Client: The target is a DUF7822 domain-containing protein from Bacteroidota: MANRAYLYSANKELTQFRDVSEWANEIPLFYKIILGSETQMSTSKIWNFELPIIITGDSKKGLKKFNDFLEYLETQADIDKEVISGFRQETQDFFEKYPERELDLFFMEAGEVYDLVGDLYPLEEQNEALYDEIISISKDIDEILEKKPENVFDFKDIYWLQEIKNNINTLSVYWTYVTYYSFNKS

The starting binder is a nanobody, numbered sequentially along its chain: DVQLVESGGGLVQAGGSLRLSCAASGFTFDKFRMYWGRQAPGKGREWVSGIGAKDGRTAYASSVKGRFTISRDNAKNTLYLQMNNLKPEDTALYYCARLSFLGGGIRVYWGQGTQVTVSS

Structure prediction before any mutation:
Amino acid sequence: MANRAYLYSANKELTQFRDVSEWANEIPLFYKIILGSETQMSTSKIWNFELPIIITGDSKKGLKKFNDFLEYLETQADIDKEVISGFRQETQDFFEKYPERELDLFFMEAGEVYDLVGDLYPLEEQNEALYDEIISISKDIDEILEKKPENVFDFKDIYWLQEIKNNINTLSVYWTYVTYYSFNKS
Amino acid sequence: DVQLVESGGGLVQAGGSLRLSCAASGFTFDKFRMYWGRQAPGKGREWVSGIGAKDGRTAYASSVKGRFTISRDNAKNTLYLQMNNLKPEDTALYYCARLSFLGGGIRVYWGQGTQVTVSS
Repeated sequence: MANRAYLYSANKELTQFRDVSEWANEIPLFYKIILGSETQMSTSKIWNFELPIIITGDSKKGLKKFNDFLEYLETQADIDKEVISGFRQETQDFFEKYPERELDLFFMEAGEVYDLVGDLYPLEEQNEALYDEIISISKDIDEILEKKPENVFDFKDIYWLQEIKNNINTLSVYWTYVTYYSFNKS
Repeated sequence: DVQLVESGGGLVQAGGSLRLSCAASGFTFDKFRMYWGRQAPGKGREWVSGIGAKDGRTAYASSVKGRFTISRDNAKNTLYLQMNNLKPEDTALYYCARLSFLGGGIRVYWGQGTQVTVSS
């Protein structure tokens, strides 16, 4: 059995939810990028837990930032642009096929992933750490897109860029309209 | 390479105080929430305290709240733990830690620790 992160889209009132992704045992990089616009913390809709263990971001701005960053990466000499273009196309295809699933916010339920080390680190403390990481990645991407360095991997010592350099599939996406924990409508 | 080096431990009588430091290198310190943890002899690791990257929001385990104060100096890449009114139960190896959520689940980076021994 996998401990999953779930990604939903939601309206601003948090009364309607649509399944859009899930990922086993970790928080994938593309979640961190698409949650990086107007990022906020909130309470779970799955867990009976009063402290914030949810992260949200503006869905349109998050998807645009992801697309713009991947388009920029396609210009880099040491990048397999066909792989990156594939991630962009897969994302575009999903929301073209299921446009009703692009609501106002992305809403991530990562409590199952946090629980992997929940004995050592409170769930809400892990949420705070992930929030800080998402904000940092968003600021890194803003600087990269502003300056457009010729070689992004030499621009600054940025740990998540080194992950991409080591394995392009660090940026892999997975979109689905049915998650293991599927929200009913509201 | 990520390095975390703790210092400031020692032997202290109950009721005394110590200040721990953690020197961080190999990453951009001001981008990460940082933690103190401890491990008593023959026991599992215990979370002690956390502090936010730039907003400075702090949190404490109930066993240390009101006695311990976490702080950071981002210009010096240093994390601190001020420990007051120490009790024998506080005897442990104290370590600082950083979490990452990228690649293969949650990755924890921590130092070798500094020993705190509280005599009765």

Consultant: The structures here are predictions, and every verdict on binding is computed from them rather than measured.

Client: The first variant makes the replacements K31R and I106V. In CDR1, K31 rests on target S136 and forms a salt bridge with D140; in CDR3, I106 touches target V113 and V117. What happens?

Consultant: It is predicted to bind far better and becomes the working design. R31 keeps the salt bridge and adds hydrogen bonds to the side chain and backbone of target S136, while V106 retains only V117. Arginine's extra hydrogen-bond donors are the likelier explanation, though the two replacements are not separated.

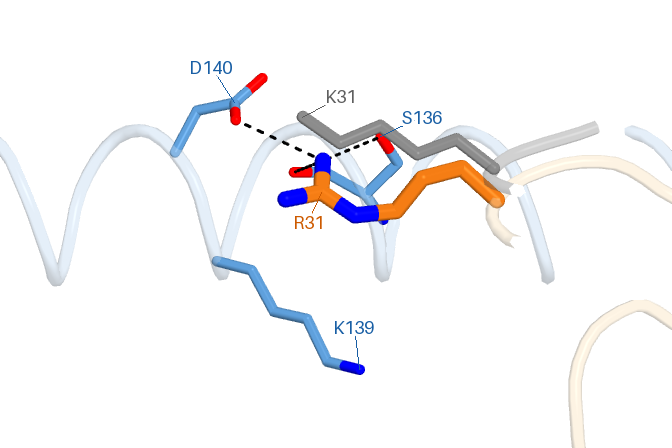
K31R beside target S136, K139 and D140, with the old side chain gray, the new one orange and target residues blue. Here and below, any dashes link polar atoms that lie close in one sampled model; the text counts only contacts that most of the models share.

Client: What about R31H, L99I, G103D and V106I? R31 and V106 have the contacts just described. In CDR3, L99 lies against target Y121, Q126 and A129, and G103 grazes E26.

Consultant: This variant ranks worse. H31 loses the bonds to target S136 and D140, I99 reaches only Y121, and D103 sits near the acidic E26 and E163. Lost contacts and charge repulsion probably outweigh the wider reach of I106.

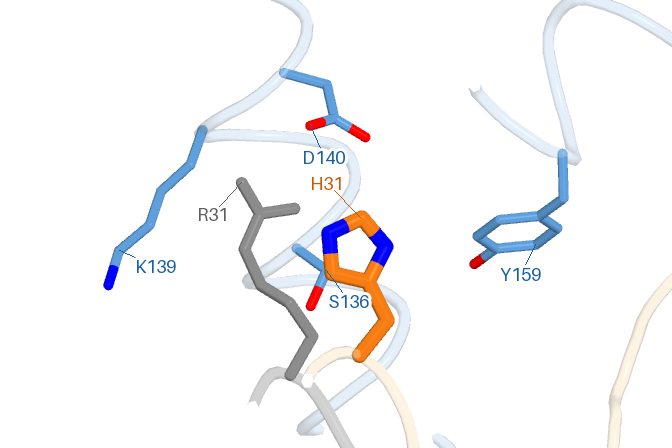
R31H with target S136, K139, D140 and Y159.

Client: Next come R33Y and Y35R in CDR1, with G50Y and G52T in CDR2. R33 pairs with target E125, Y35 lies against Y121, E125 and A129, and the glycines hardly reach the target.

Consultant: The modelled interaction gets much weaker. R35 takes over the salt bridge to target E125 but misses A129, and the binder's framework W47 loses Y121 and E125. Added bulk at position 50 may disturb this aromatic cluster.

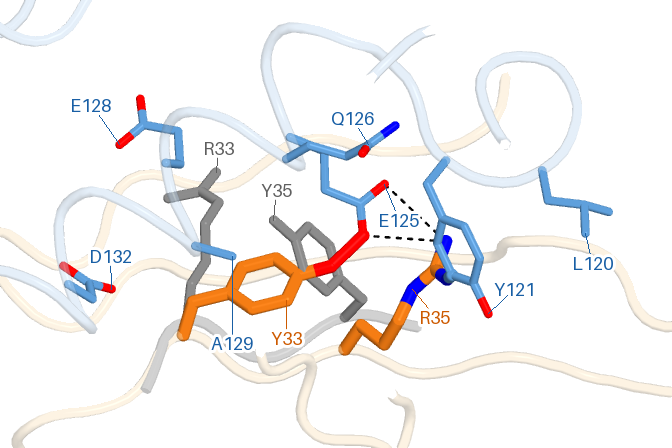
R33Y and Y35R among target Y121, E125, E128, A129 and D132.

Client: How do R31A, K54A and L99Y fare? R31 bonds to target S136 and D140, K54 in CDR2 sits near the like-charged target K139, and L99 touches Y121, Q126 and A129.

Consultant: They make a far poorer predicted binder. A54 removes the repulsion and Y99 keeps leucine's partners, but A31 scarcely touches the target, and binder R33 and F101 each lose a backbone hydrogen bond. Losing arginine is a plausible cost, although the larger Y99 could also shift its neighbours.

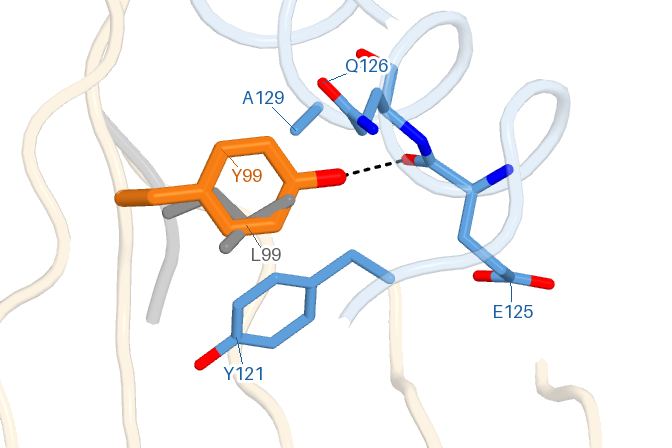
L99Y against target Y121, E125, Q126 and A129.

Client: Consider F32Y, F101E, G104L and G105Y. Binder F32 touches target Y159. F101, in CDR3, nestles among target Y114, Q126, A129, L130 and E133, while G104's backbone bonds to E26 and G105 skims N25 and E26.

Consultant: The calculation strongly disfavors this variant. It yields no reliable binding arrangement, so new contacts cannot be read. Putting a charge into F101's largely hydrophobic pocket is a reasonable suspect among the four replacements.

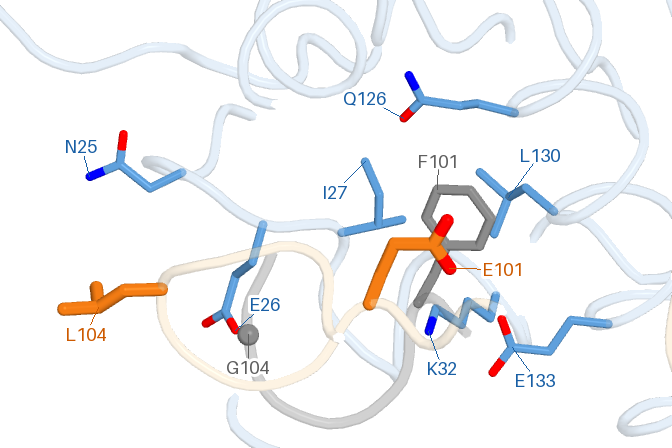
F101E and G104L with target N25, E26, Q126, L130 and E133.

Client: And R31I with F101R? These alter the arginine bonded to target S136 and D140 and the ring in that same pocket.

Consultant: The pair ranks far worse, again without a trustworthy placement. Isoleucine cannot supply arginine's polar bonds, and the pocket probably suits a positive charge no better than a negative one.

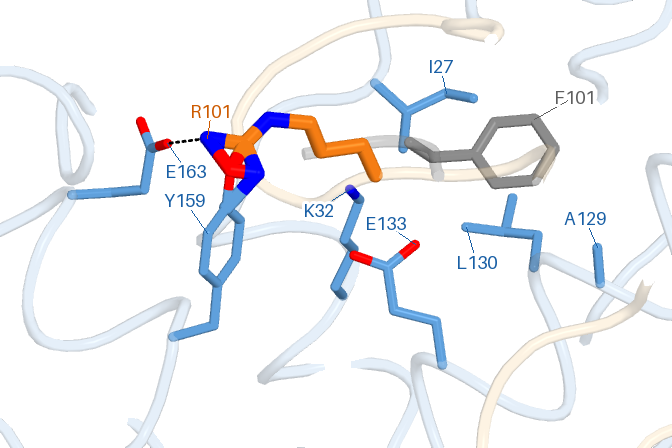
F101R with target I27, K32, A129, L130 and E133.

Client: Another variant has K54Q, G104P, V106I and V108L. K54 is near target K139, G104 bonds to E26, V106 touches V117, and V108, also in CDR3, touches Y121.

Consultant: It is a better predicted binder, and all four replacements enter the working design. Q54 hydrogen-bonds to target K139 and lies along Y131, D132 and I135. I106 adds target V113 and Y114, L108 keeps Y121, and P104 gives up the E26 bond. Exchanging repulsion for close contact at position 54 likely helps, perhaps along with the fuller CDR3 packing.

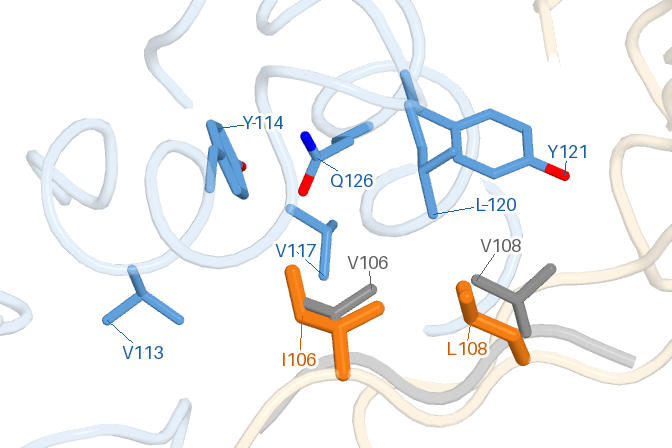
V106I and V108L facing target V113, Y114, V117 and Y121.

Client: What follows from D30S, A53G and Q54V? D30 in CDR1 has no lasting target contact, A53 in CDR2 touches target D132 and bonds to it through its backbone, and Q54 holds those new contacts.

Consultant: The ranking is essentially unchanged, so the working design stays. G53 keeps the backbone bond, and V54 still covers target Y131, D132 and I135 without bonding to K139. That hydrogen bond therefore looks dispensable.

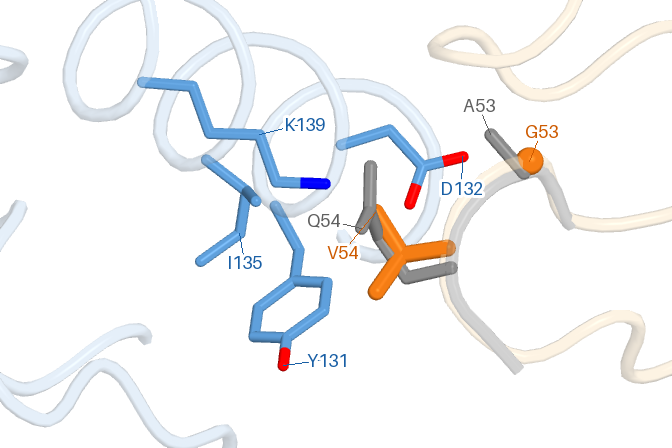
Q54V and A53G beside target Y131, D132, I135 and K139.

Client: Suppose the replacements are R33I and R57N. R33 forms salt bridges with target E125 and E128, and R57 in CDR2 forms another with E128.

Consultant: Predicted binding is far worse, and no dependable complex emerges. Both positive partners of this acidic patch disappear together, which suggests that charge pairing matters without showing which arginine matters more.

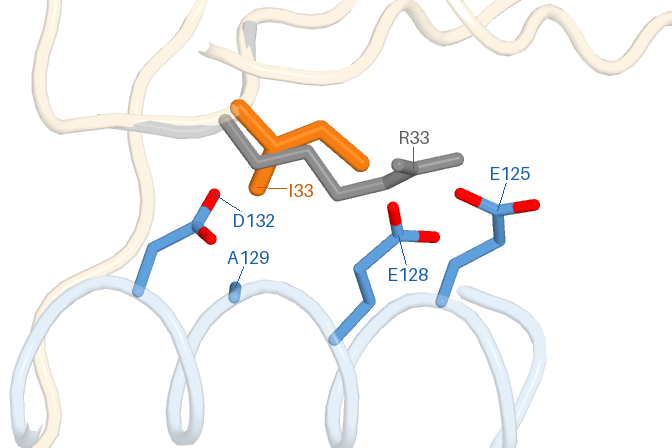
R33I with target E125, E128, A129 and D132.

Client: How about G52S, F101W and G105Y? G52 brushes target D132, F101 occupies its pocket, and G105 shares a backbone-to-backbone hydrogen bond with target N25.

Consultant: This ranks far below the working design. W101 stays in the pocket but loses target E133, Y105 loses the N25 bond, and I106 lets go of V113 and Y114. S52 adds nothing evident. The two larger rings may push CDR3 out of position.

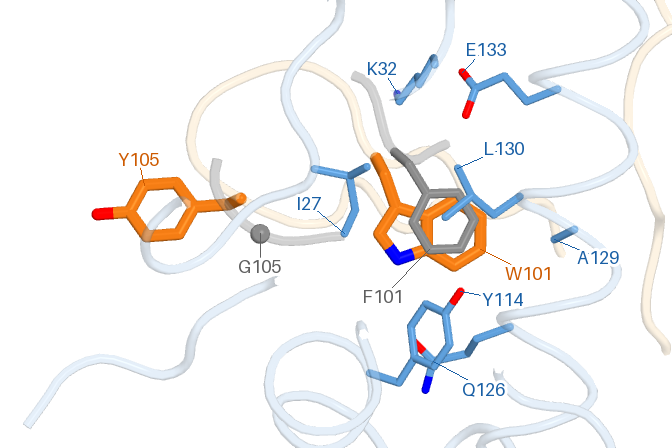
F101W and G105Y with target I27, Y114, Q126, L130 and E133.

Client: Take R33H, A59G and P104K. R33 bridges to target E125 and E128, while A59 in CDR2 only grazes E125, and P104 grazes N25 and E26.

Consultant: The modelled interaction weakens. H33 hydrogen-bonds to target E125 but forms neither salt bridge, and G59 and K104 stay peripheral. Binder R107 gains a salt bridge to target E163, yet a shorter, mostly neutral histidine seems a poor substitute at position 33.

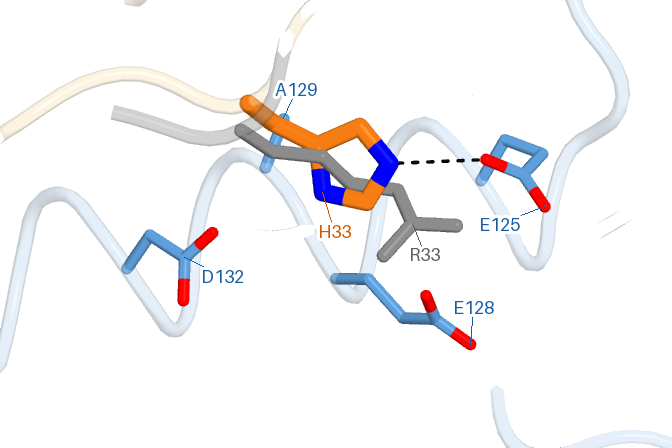
R33H near target E125, E128, A129 and D132.

Client: What of R31H with the CDR3 replacements G103L, R107N and L108I? R31 engages target S136, K139 and D140, G103 skims E26, R107 has no steady partner, and L108 touches Y121.

Consultant: The variant is predicted to bind worse. L103 gains target contacts including P28, E163 and T170, and I108 adds V117, but H31 loses D140 and binder Y35 and W47 each shed a contact. Gains around CDR3 apparently fail to repay those losses.

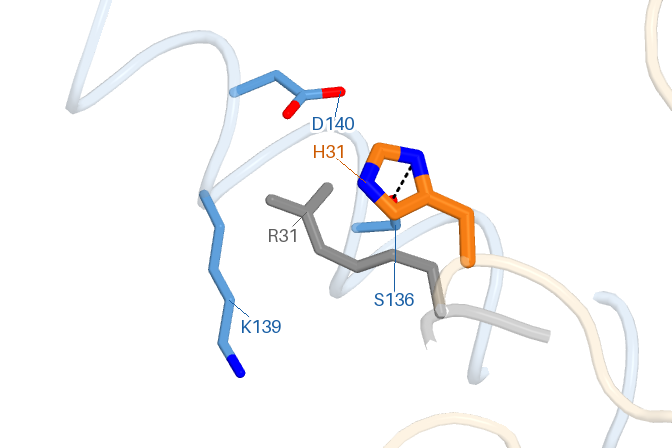
R31H beside target S136, K139 and D140.

Client: And L99I with I106W? L99 meets target Y121, Q126 and A129; I106 meets V113, Y114 and V117.

Consultant: That is a much poorer predicted binder. I99 again keeps only target Y121, W106 trades Y114 for L116, and binder R33 loses its bridge to E128. Isoleucine's earlier branching, tryptophan's bulk or both may spoil the fit.

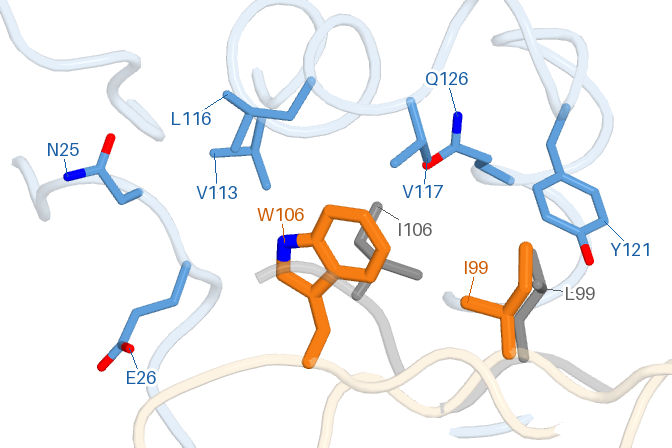
I106W and L99I with target V113, L116, V117, Y121 and Q126.

Client: Now Y35A, A53R, Q54M and G103K. Y35 covers target Y121, E125 and A129 and bonds to E125's backbone. A53 touches target D132, Q54 reaches Y131, D132, I135 and K139, and G103 brushes E26.

Consultant: The calculation disfavors it heavily. A35 retains only target Y121, M54 has no stable contact, and R53 brings positive charge near K139. Together these probably overwhelm the new salt bridge from K103 to target E26.

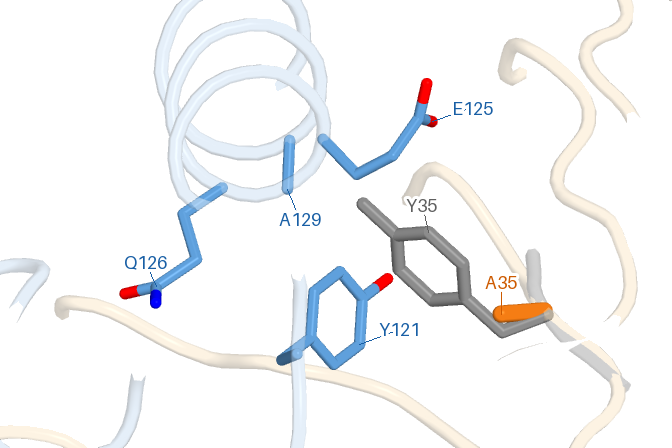
Y35A opposite target Y121, E125, Q126 and A129.

Client: What do R31D, A53V, S100R and L108F do? R31 pairs with target D140, A53 bonds to D132, S100 in CDR3 hardly reaches E133, and L108 rests on Y121.

Consultant: They rank far worse. Salt bridges form from D31 to target K139 and from R100 to target E163, and F108 adds V117. However, the D140 bridge and position 53's backbone bond vanish, suggesting that salt bridges here are not interchangeable.

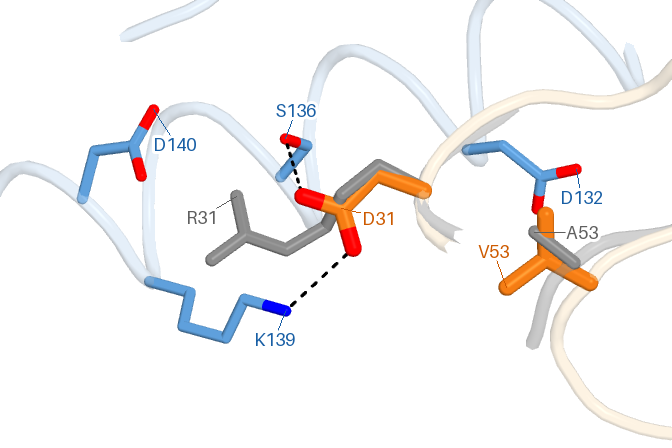
R31D and A53V with target D132, S136, K139 and D140.

Client: Consider F32L, Q54V and I106V. Binder F32 now only grazes target D132. Q54 lies on target Y131, D132 and I135 and bonds to K139, and I106 touches V113, Y114 and V117.

Consultant: The modelled interaction gets stronger, making this the working design. L32 settles against target E133, V54 keeps the packing without the hydrogen bond, and V106 holds V113 and V117. Since Q54V appears earlier in a neutral variant, L32 is a plausible contributor, but its effect is not isolated.

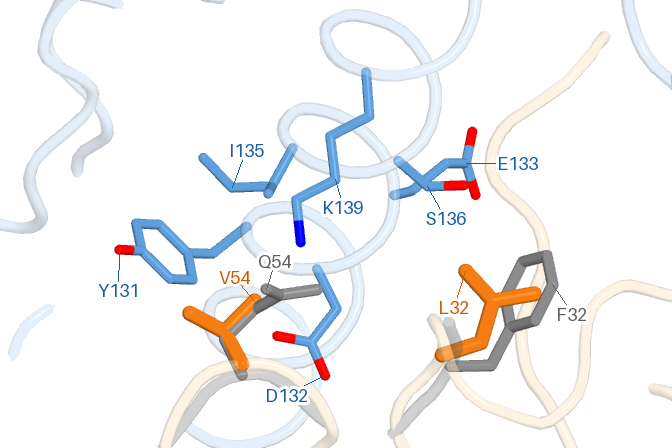
Q54V and F32L near target Y131, D132, E133 and I135.

Client: What about G50K and F101Y? G50 just reaches target E125, and F101 sits among I27, Y114, Q126, A129, L130 and E133.

Consultant: This variant is predicted to bind far worse. K50 forms a salt bridge with target E125 and Y101 hydrogen-bonds to Q126, but binder Y35 loses its packing on E125 and A129, and W47 loses Y121. Lysine may crowd that cluster, and burying tyrosine's hydroxyl may carry its own cost.

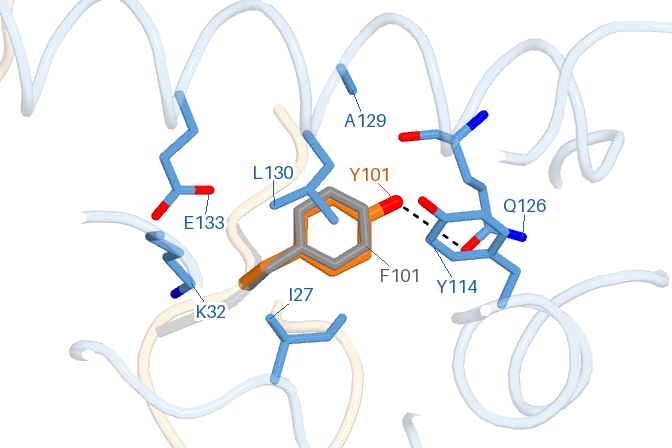
F101Y among target I27, Y114, Q126, A129, L130 and E133.

Client: Which design comes out best overall?

Consultant: The one carrying K31R, F32L, K54V, G104P, I106V and V108L, which ranks far better than the start and has a confidently predicted interface: DVQLVESGGGLVQAGGSLRLSCAASGFTFDRLRMYWGRQAPGKGREWVSGIGAVDGRTAYASSVKGRFTISRDNAKNTLYLQMNNLKPEDTALYYCARLSFLGPGVRLYWGQGTQVTVSS

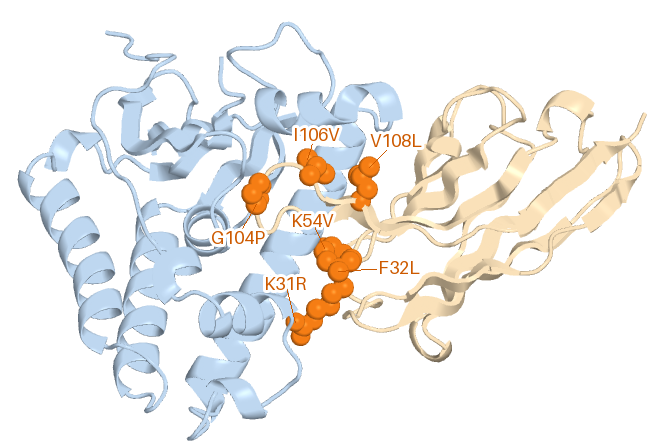
The whole final complex, with the target pale blue, the binder pale orange and side chains that differ from the start as orange spheres.

Client: So what does this target want from a binder?

Consultant: The predictions favor arginines facing its acidic helical surface: binder R31 at target S136 and D140, R33 at E125 and E128, and R57 at E128. They also favor closely fitted aromatic and hydrophobic side chains, with binder F101 in the pocket by target Y114 and L130, binder Y35, W47 and L99 around target Y121, and the unvaried L102 on target Y159 and W160.

There is more latitude nearby. Binder position 54 accepts valine or glutamine against target Y131 and I135, position 106 takes valine or isoleucine against V117, and leucine fits at 32 and 108.

Because the replacements come in groups, individual blame remains an inference. Still, the calculation disfavors every variant that removes one of those three arginines, replaces Y35, L99 or F101, or enlarges the glycines at 50, 52, 103 or 105. It favors preserving those contacts and that compact fit over adding a salt bridge or a larger ring at their expense.